The starting design is an 81-residue, four-helix minibinder against an HdeA/HdeB family protein from Bradyrhizobium sp. AC87j1. It lays its fourth helix along a helical stretch of the target, while its second helix reaches the loop that follows.

Target: MVPFRAAAAALLAATLMASQAEAQVMVDVSKITCDQYITQRITHTRSVNIWLSGFYAGRRNNPVLDTQQLERNGNKLSRFCESNRDMLLLDAVGALKN

Starting design: MERLRRLVEELKRRPTVETVAEIVEEFKRLLAGNPSPEVIRYLDQVIEEVAEMMKTANEEDGELLLWLFGVLQGMRVAASE

In silico complex, binder last:
Amino acid sequence: MVPFRAAAAALLAATLMASQAEAQVMVDVSKITCDQYITQRITHTRSVNIWLSGFYAGRRNNPVLDTQQLERNGNKLSRFCESNRDMLLLDAVGALKN
Amino acid sequence: MERLRRLVEELKRRPTVETVAEIVEEFKRLLAGNPSPEVIRYLDQVIEEVAEMMKTANEEDGELLLWLFGVLQGMRVAASE
Repeated sequence: MVPFRAAAAALLAATLMASQAEAQVMVDVSKITCDQYITQRITHTRSVNIWLSGFYAGRRNNPVLDTQQLERNGNKLSRFCESNRDMLLLDAVGALKN
Repeated sequence: MERLRRLVEELKRRPTVETVAEIVEEFKRLLAGNPSPEVIRYLDQVIEEVAEMMKTANEEDGELLLWLFGVLQGMRVAASE
């Protein structure tokens, strides 16, 4: 629901602010590869880490903001992705949660 | 709901860690069990409002709002099958 509604809203808003494809890209985190994450081809790695931290905290209904944990998790994800560049980012996150 | 609306208005005026934490705690409470359709609709509304706020936020506020945006979207996904 949220990705669908966000994409629809972004398309309507994009005709006003951005004749740009960026609104179409930003909602599809499920297609980001580790390589794209490391090389910041889509967006800044820090922003992805912040969103990921919130997203999984919200899904587990355990919303604790811990900036040191966020930094540690981001470093782990970057190191993991260096060795797994073809892996989808969300699969990498799932592998690290184990 | 009245407390949550007040917190969201405070967020629009000044996004602070404390306000974000309180909003998250209120949604956590309201989404527990079998949340009403009104709670779900308001969650969708707040998600869109936070997205709009991020467009004009400074770097520090923008990062806090981005985290909140993620949390609310995660909660929304969990509330759906």

All structures and binding outcomes here are computational estimates, and none has been measured.

On binder helix 4, E63 forms a salt bridge with target R46, L66 and F69 lean on target W51, and W67 spreads from target I50 across G54 to the loop at P63 through L65. Binder V71 makes a backbone hydrogen bond with target G54, and binder Q73 hydrogen-bonds to target W51. Further along, the binder's M75, V77 and A78 cover the target's F55, G58 and R59. From helix 2, V24 and K28 meet target P63 and N61, respectively. Substitutions are all in the binder, and each mutant builds on the running best.

The binder with D44G, E63Y and L64N is predicted to be a comparable hit to the starting design, which remains the running best. The tyrosine gives up the salt bridge but still lies against target R46 and I50, and the pose shifts. Position 44 is off the interface, and the old leucine only grazes target L65. The ring's packing may make up for the lost charge pair.

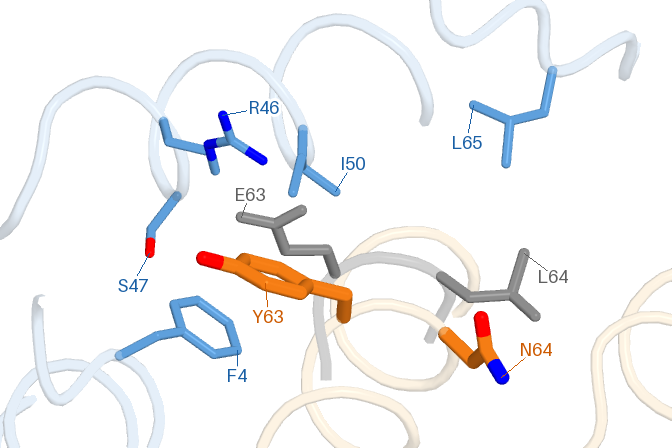
E63Y and L64N near target R46, I50 and L65, with old side chains gray, new ones orange and target residues blue. Dashes in these pictures mark polar contacts in a single prediction; the text goes by what most predictions agree on, which may be fewer bonds.

Under V24P and W67F, the computed affinity does not move. Proline keeps the contact with target P63. The smaller phenylalanine holds target S53, G54 and L65 but lets go of I50, P63 and V64. In the shifted pose, binder K28 gains a hydrogen bond to the backbone of target N61, which may compensate.

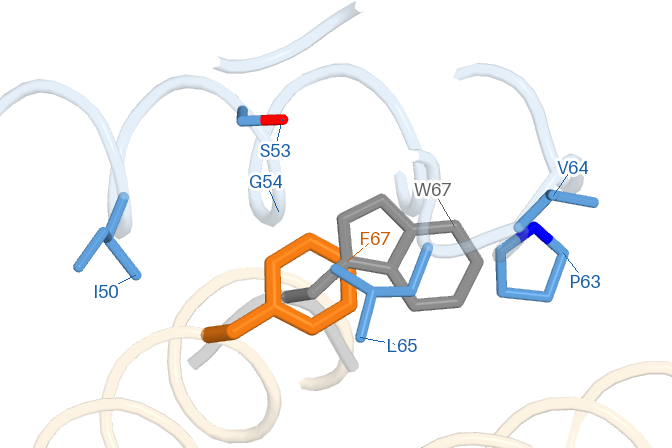
W67F beside target I50, S53, G54 and P63 through L65.

What D44N and W67F do, basically, is leave predicted binding as it was. Position 44 still makes no steady contact, the phenylalanine covers the same reduced patch, and the hydrogen bond from binder K28 reappears. Together these two mutants suggest that tryptophan's full reach is dispensable here.

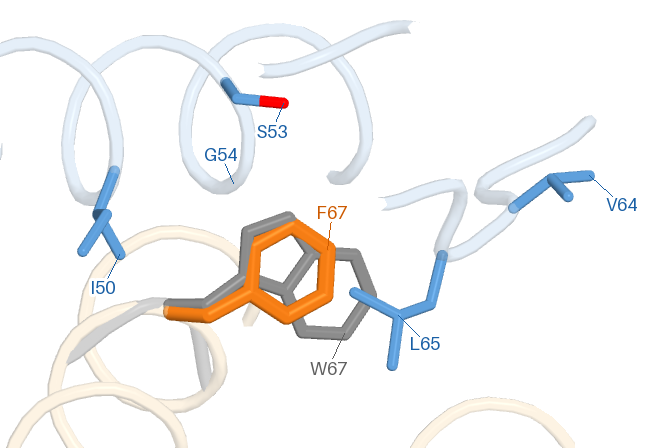
W67F with target I50, S53, G54, V64 and L65.

The model's output for V17L and A78R is improved binding, and both substitutions go into the running best. Alanine merely rests on target R59, whereas arginine hydrogen-bonds to its backbone and extends to target N61. A long donor can use a backbone carbonyl at a helix end, even beside another positive residue. Binder L17 also newly brushes target L65, so the credit cannot be assigned cleanly.

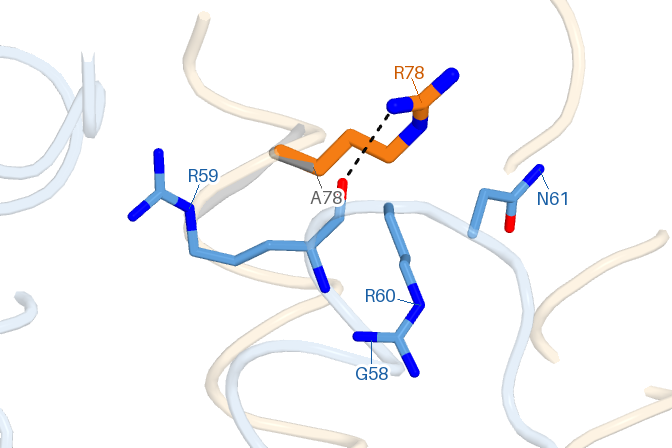
A78R against target G58 through N61.

With K55M, L66V and R76Y, the predicted affinity falls. The shorter, branched valine keeps target I50 and W51 but no longer reaches S47, and binder F69 comes off target W51. Methionine trades the lysine's contacts with target M17 and Q24 for a faint one with L16, while position 76 stays clear. Thinner packing around the target's tryptophan is a plausible cause.

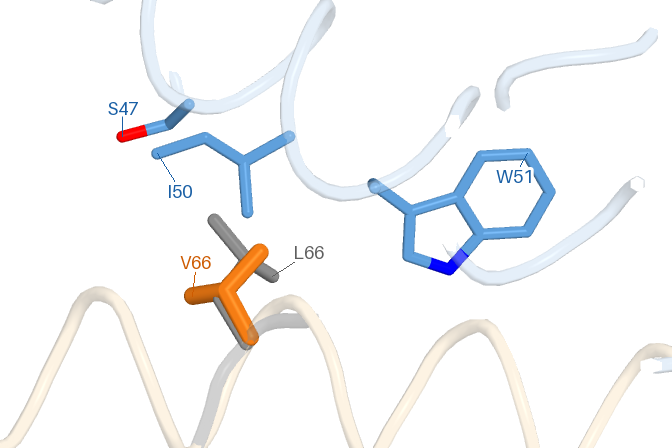
L66V next to target S47, I50 and W51.

With V24I, K55R and M75F, the binder is expected to bind just as tightly. Isoleucine still meets target P63, and phenylalanine takes over the methionine's place on target G58, so the extra bulk finds no new partner. The arginine drops the contacts with target M17 and Q24 at no apparent net cost.

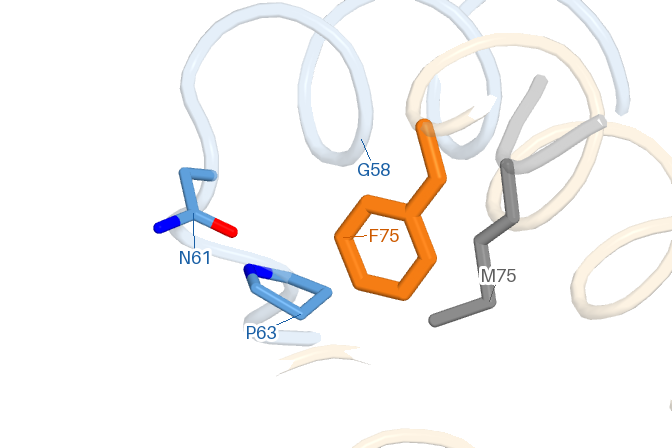
M75F near target G58, N61 and P63.

The binder with I23T and K55L is a stronger predicted hit and becomes the running best. Neither new side chain touches the target steadily, and the lysine's contacts are gone. Elsewhere, binder M75 now reaches target P63. The effect may be indirect, through how the helices settle, but the substituted residues' own contacts do not explain it.

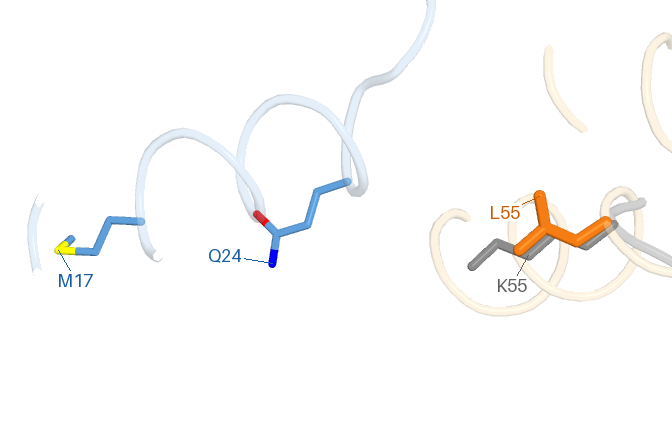
K55L with target M17 and Q24.

Under V24I, W67Y and Q73K, the modelled affinity moves sharply downward. Isoleucine stays on target P63, and tyrosine keeps only the patch that phenylalanine covers. Lysine retains target F55 but loses the hydrogen bond to W51. The pose shifts, and binder M75 leaves target P63. Since V24I and a smaller ring at 67 appear in neutral mutants, suspicion falls on Q73K or the tyrosine's hydroxyl.

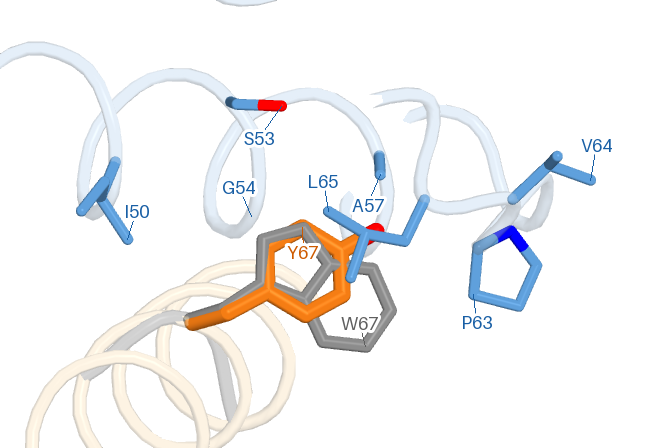
W67Y among target I50, S53, G54, A57 and P63 through L65.

What E63Q and G70E do is greatly reduce predicted binding, to the point that the binder cannot be placed reliably. Glutamine removes the charge that pairs with target R46. The original glycine lies just against target W51, G54 and F55, where a glutamate would probably be crowded and its charge buried. That makes G70E the likelier culprit, though there are no dependable new contacts to check.

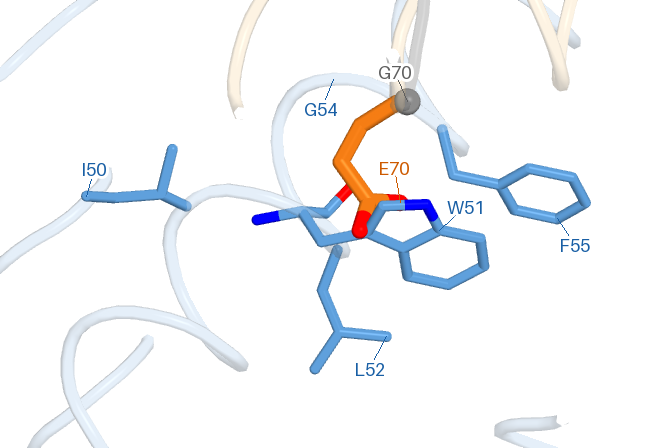
G70E laid onto the earlier pose, near target I50, W51, G54 and F55.

For K28L and Q73L, the model returns impaired binding. Leucine at 73 sits against target W51 and F55 but cannot hydrogen-bond, and leucine at 28 moves from target N61 to P63. Binder W67 also loses target V64, and binder M75 loses target P63. Hydrophobic contact seems a poor replacement for at least one of these polar side chains.

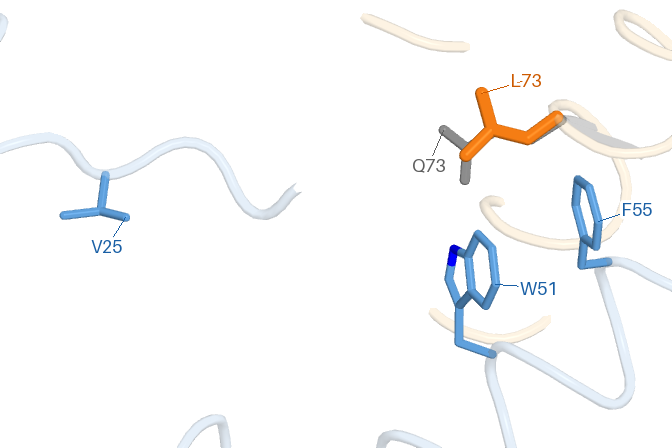
Q73L beside target V25, W51 and F55.

With K28H and L66V, the computed affinity falls steeply. Histidine stays on target N61, while valine again falls short of target S47. Binder F69 picks up target M26, but the binder's W67 and M75 slip off target V64 and P63, respectively. This second loss with L66V points toward leucine's longer reach, although histidine may share the blame.

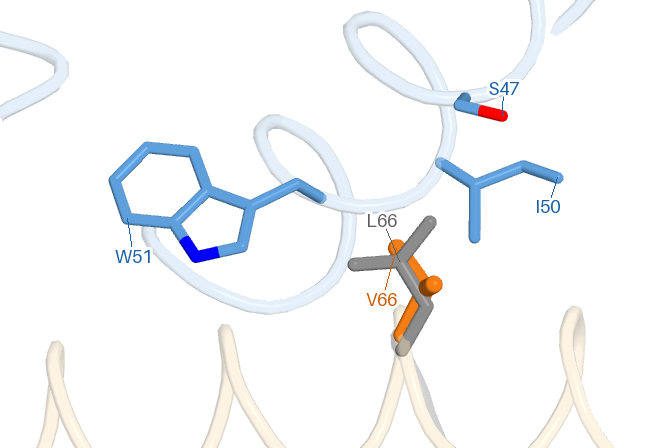
L66V facing target S47, I50 and W51.

With K28Y and E81M, the binder is expected to bind less tightly. Tyrosine preserves the contact with target N61. In the running best, the terminal E81 forms a salt bridge with target R59, which methionine only skims. Binder M75 again loses target P63. The missing charge pair is a natural explanation, but replacing the lysine could also matter.

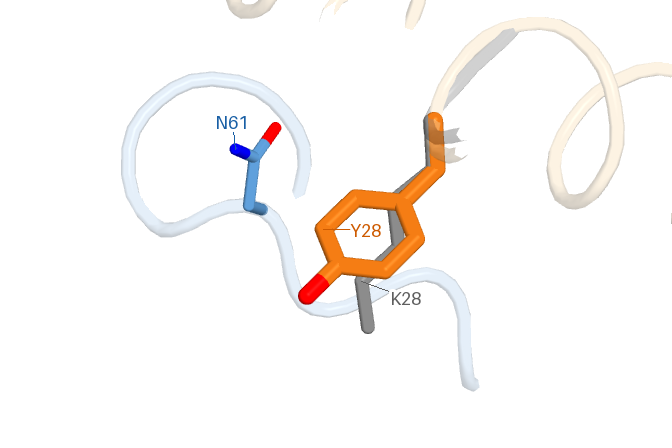
K28Y next to target N61.

The binder with E48K and F69Y is predicted to be about as good a hit as the running best. Position 48 remains away from the target. Tyrosine keeps the aromatic contact with target W51 and adds A13 as the pose shifts, so this site appears to have room for a hydroxyl.

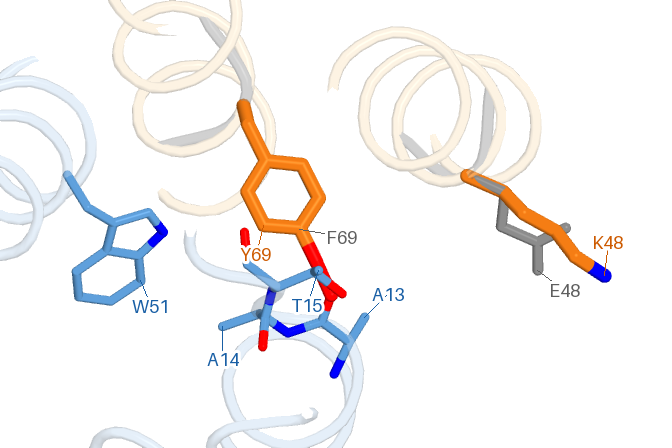
F69Y and E48K, with target A13 through T15 and W51.

Under E63M and V71I, the predicted affinity drops a long way. Methionine lies on target R46 and I50 without the salt bridge. Isoleucine keeps the backbone hydrogen bond to target G54 but loses the valine's contact with P63. The pose shifts, taking binder W67 off target G54 and P63, and binder M75 off that proline too. Because the E63Y mutant tolerates losing the bridge, the extra bulk at 71 may be wedging the helices apart.

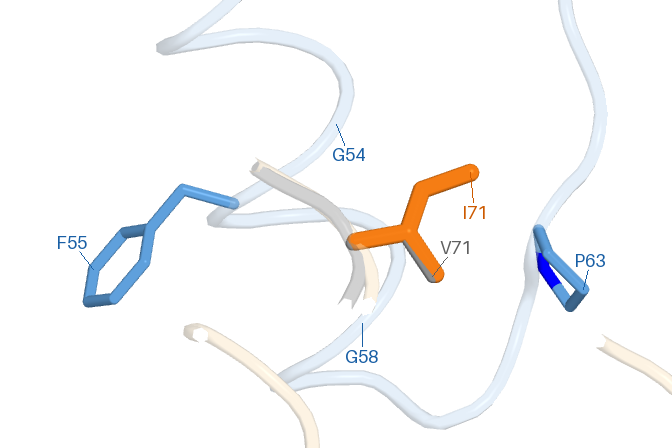
V71I near target G54, F55, G58 and P63.

What Q73I and R78D do is reduce modelled binding. Isoleucine touches target W51 and F55 but, like leucine, offers no hydrogen bond. Aspartate is short and cannot donate to the backbone of target R59; it hardly reaches that residue, despite the opposite charge, and loses N61. The pose shifts, and binder M75 parts from target P63. Either substitution could be responsible.

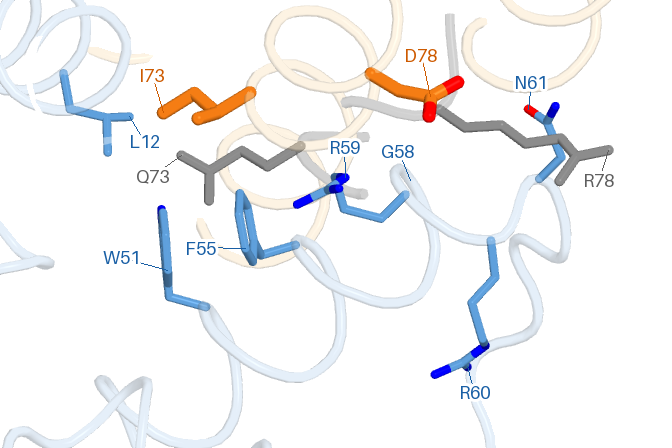
Q73I and R78D with target W51, F55 and G58 through N61.

The model gives improved binding for A21L, V24A and L55K, and this mutant becomes the running best. The new leucine just reaches target L65, alanine keeps target P63, and the restored lysine lightly touches target Q24. The pose shifts. Redistributing bulk along helix 2 may seat it better against the target's loop, but such light contacts explain little.

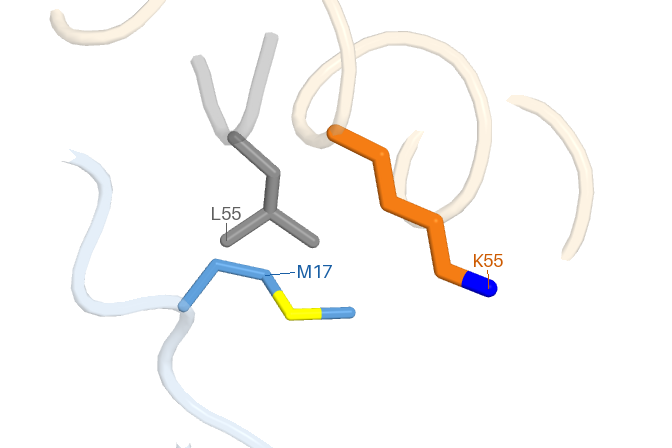
L55K near target M17.

With L4A, R14E and E59R, the computed affinity stays where it was. Positions 4 and 14 lie off the interface. The new arginine brings a like charge close to target R46, and binder R78 loses its hydrogen bond to the backbone of target R59, yet neither change shows in the outcome.

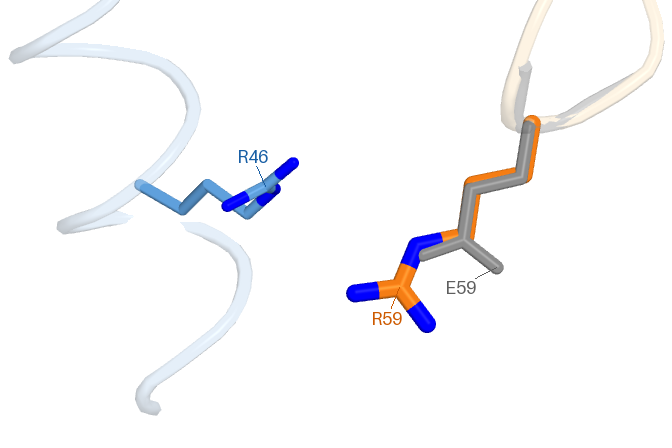
E59R beside target R46.

With E18R, N34P and I40L, the binder is expected to bind as tightly as before. None of these positions contacts the target steadily. Binder R78 again loses its backbone partner, while binder K28 gains a hydrogen bond with target N61 and binder V71 meets target P63. These small exchanges may cancel.

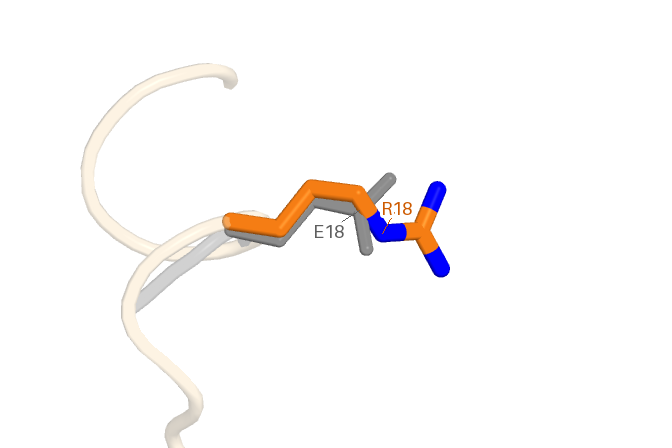
E18R, with no target residue close enough to be drawn.

The best design overall is the mutant with A21L, V24A and L55K. Relative to the start it carries V17L, A21L, I23T, V24A and A78R, with position 55 back at lysine. Its interface is modelled with confidence, and it is predicted to bind far better than the starting design.

Final design: MERLRRLVEELKRRPTLETVLETAEEFKRLLAGNPSPEVIRYLDQVIEEVAEMMKTANEEDGELLLWLFGVLQGMRVRASE

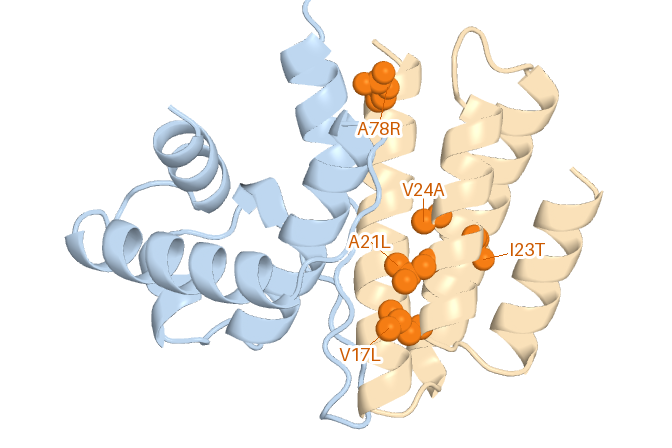
The final complex, with the target pale blue, the binder pale orange and side chains that differ from the start as orange spheres.

The predictions favor a helix fitted closely over target G54, with glycine at binder position 70 and valine at 71. They favor leucine at 66 for target S47, I50 and W51, tryptophan or phenylalanine at 67, and an aromatic ring at 69 beside target W51. Glutamine at 73 supplies the hydrogen bond to that tryptophan, and every mutant replacing it fares worse. Hydrophobic residues at 75 and 77 cover target G58, P63 and F55.

Around this core, the predictions favor arginine at 78 reaching target R59 and N61, glutamate at 81 pairing with target R59, and lysine at 28 by target N61. Glutamate at 63 suits target R46, though tyrosine appears tolerated. On helix 2, the preferred combination has leucines at 17 and 21, threonine at 23 and alanine at 24.

The changes to avoid are added bulk or charge at 70 and 71, a shorter side chain at 66, and removal of the polar residues at 28, 73, 78 and 81. Since no mutant carries a single substitution, each of these preferences is an inference from combinations.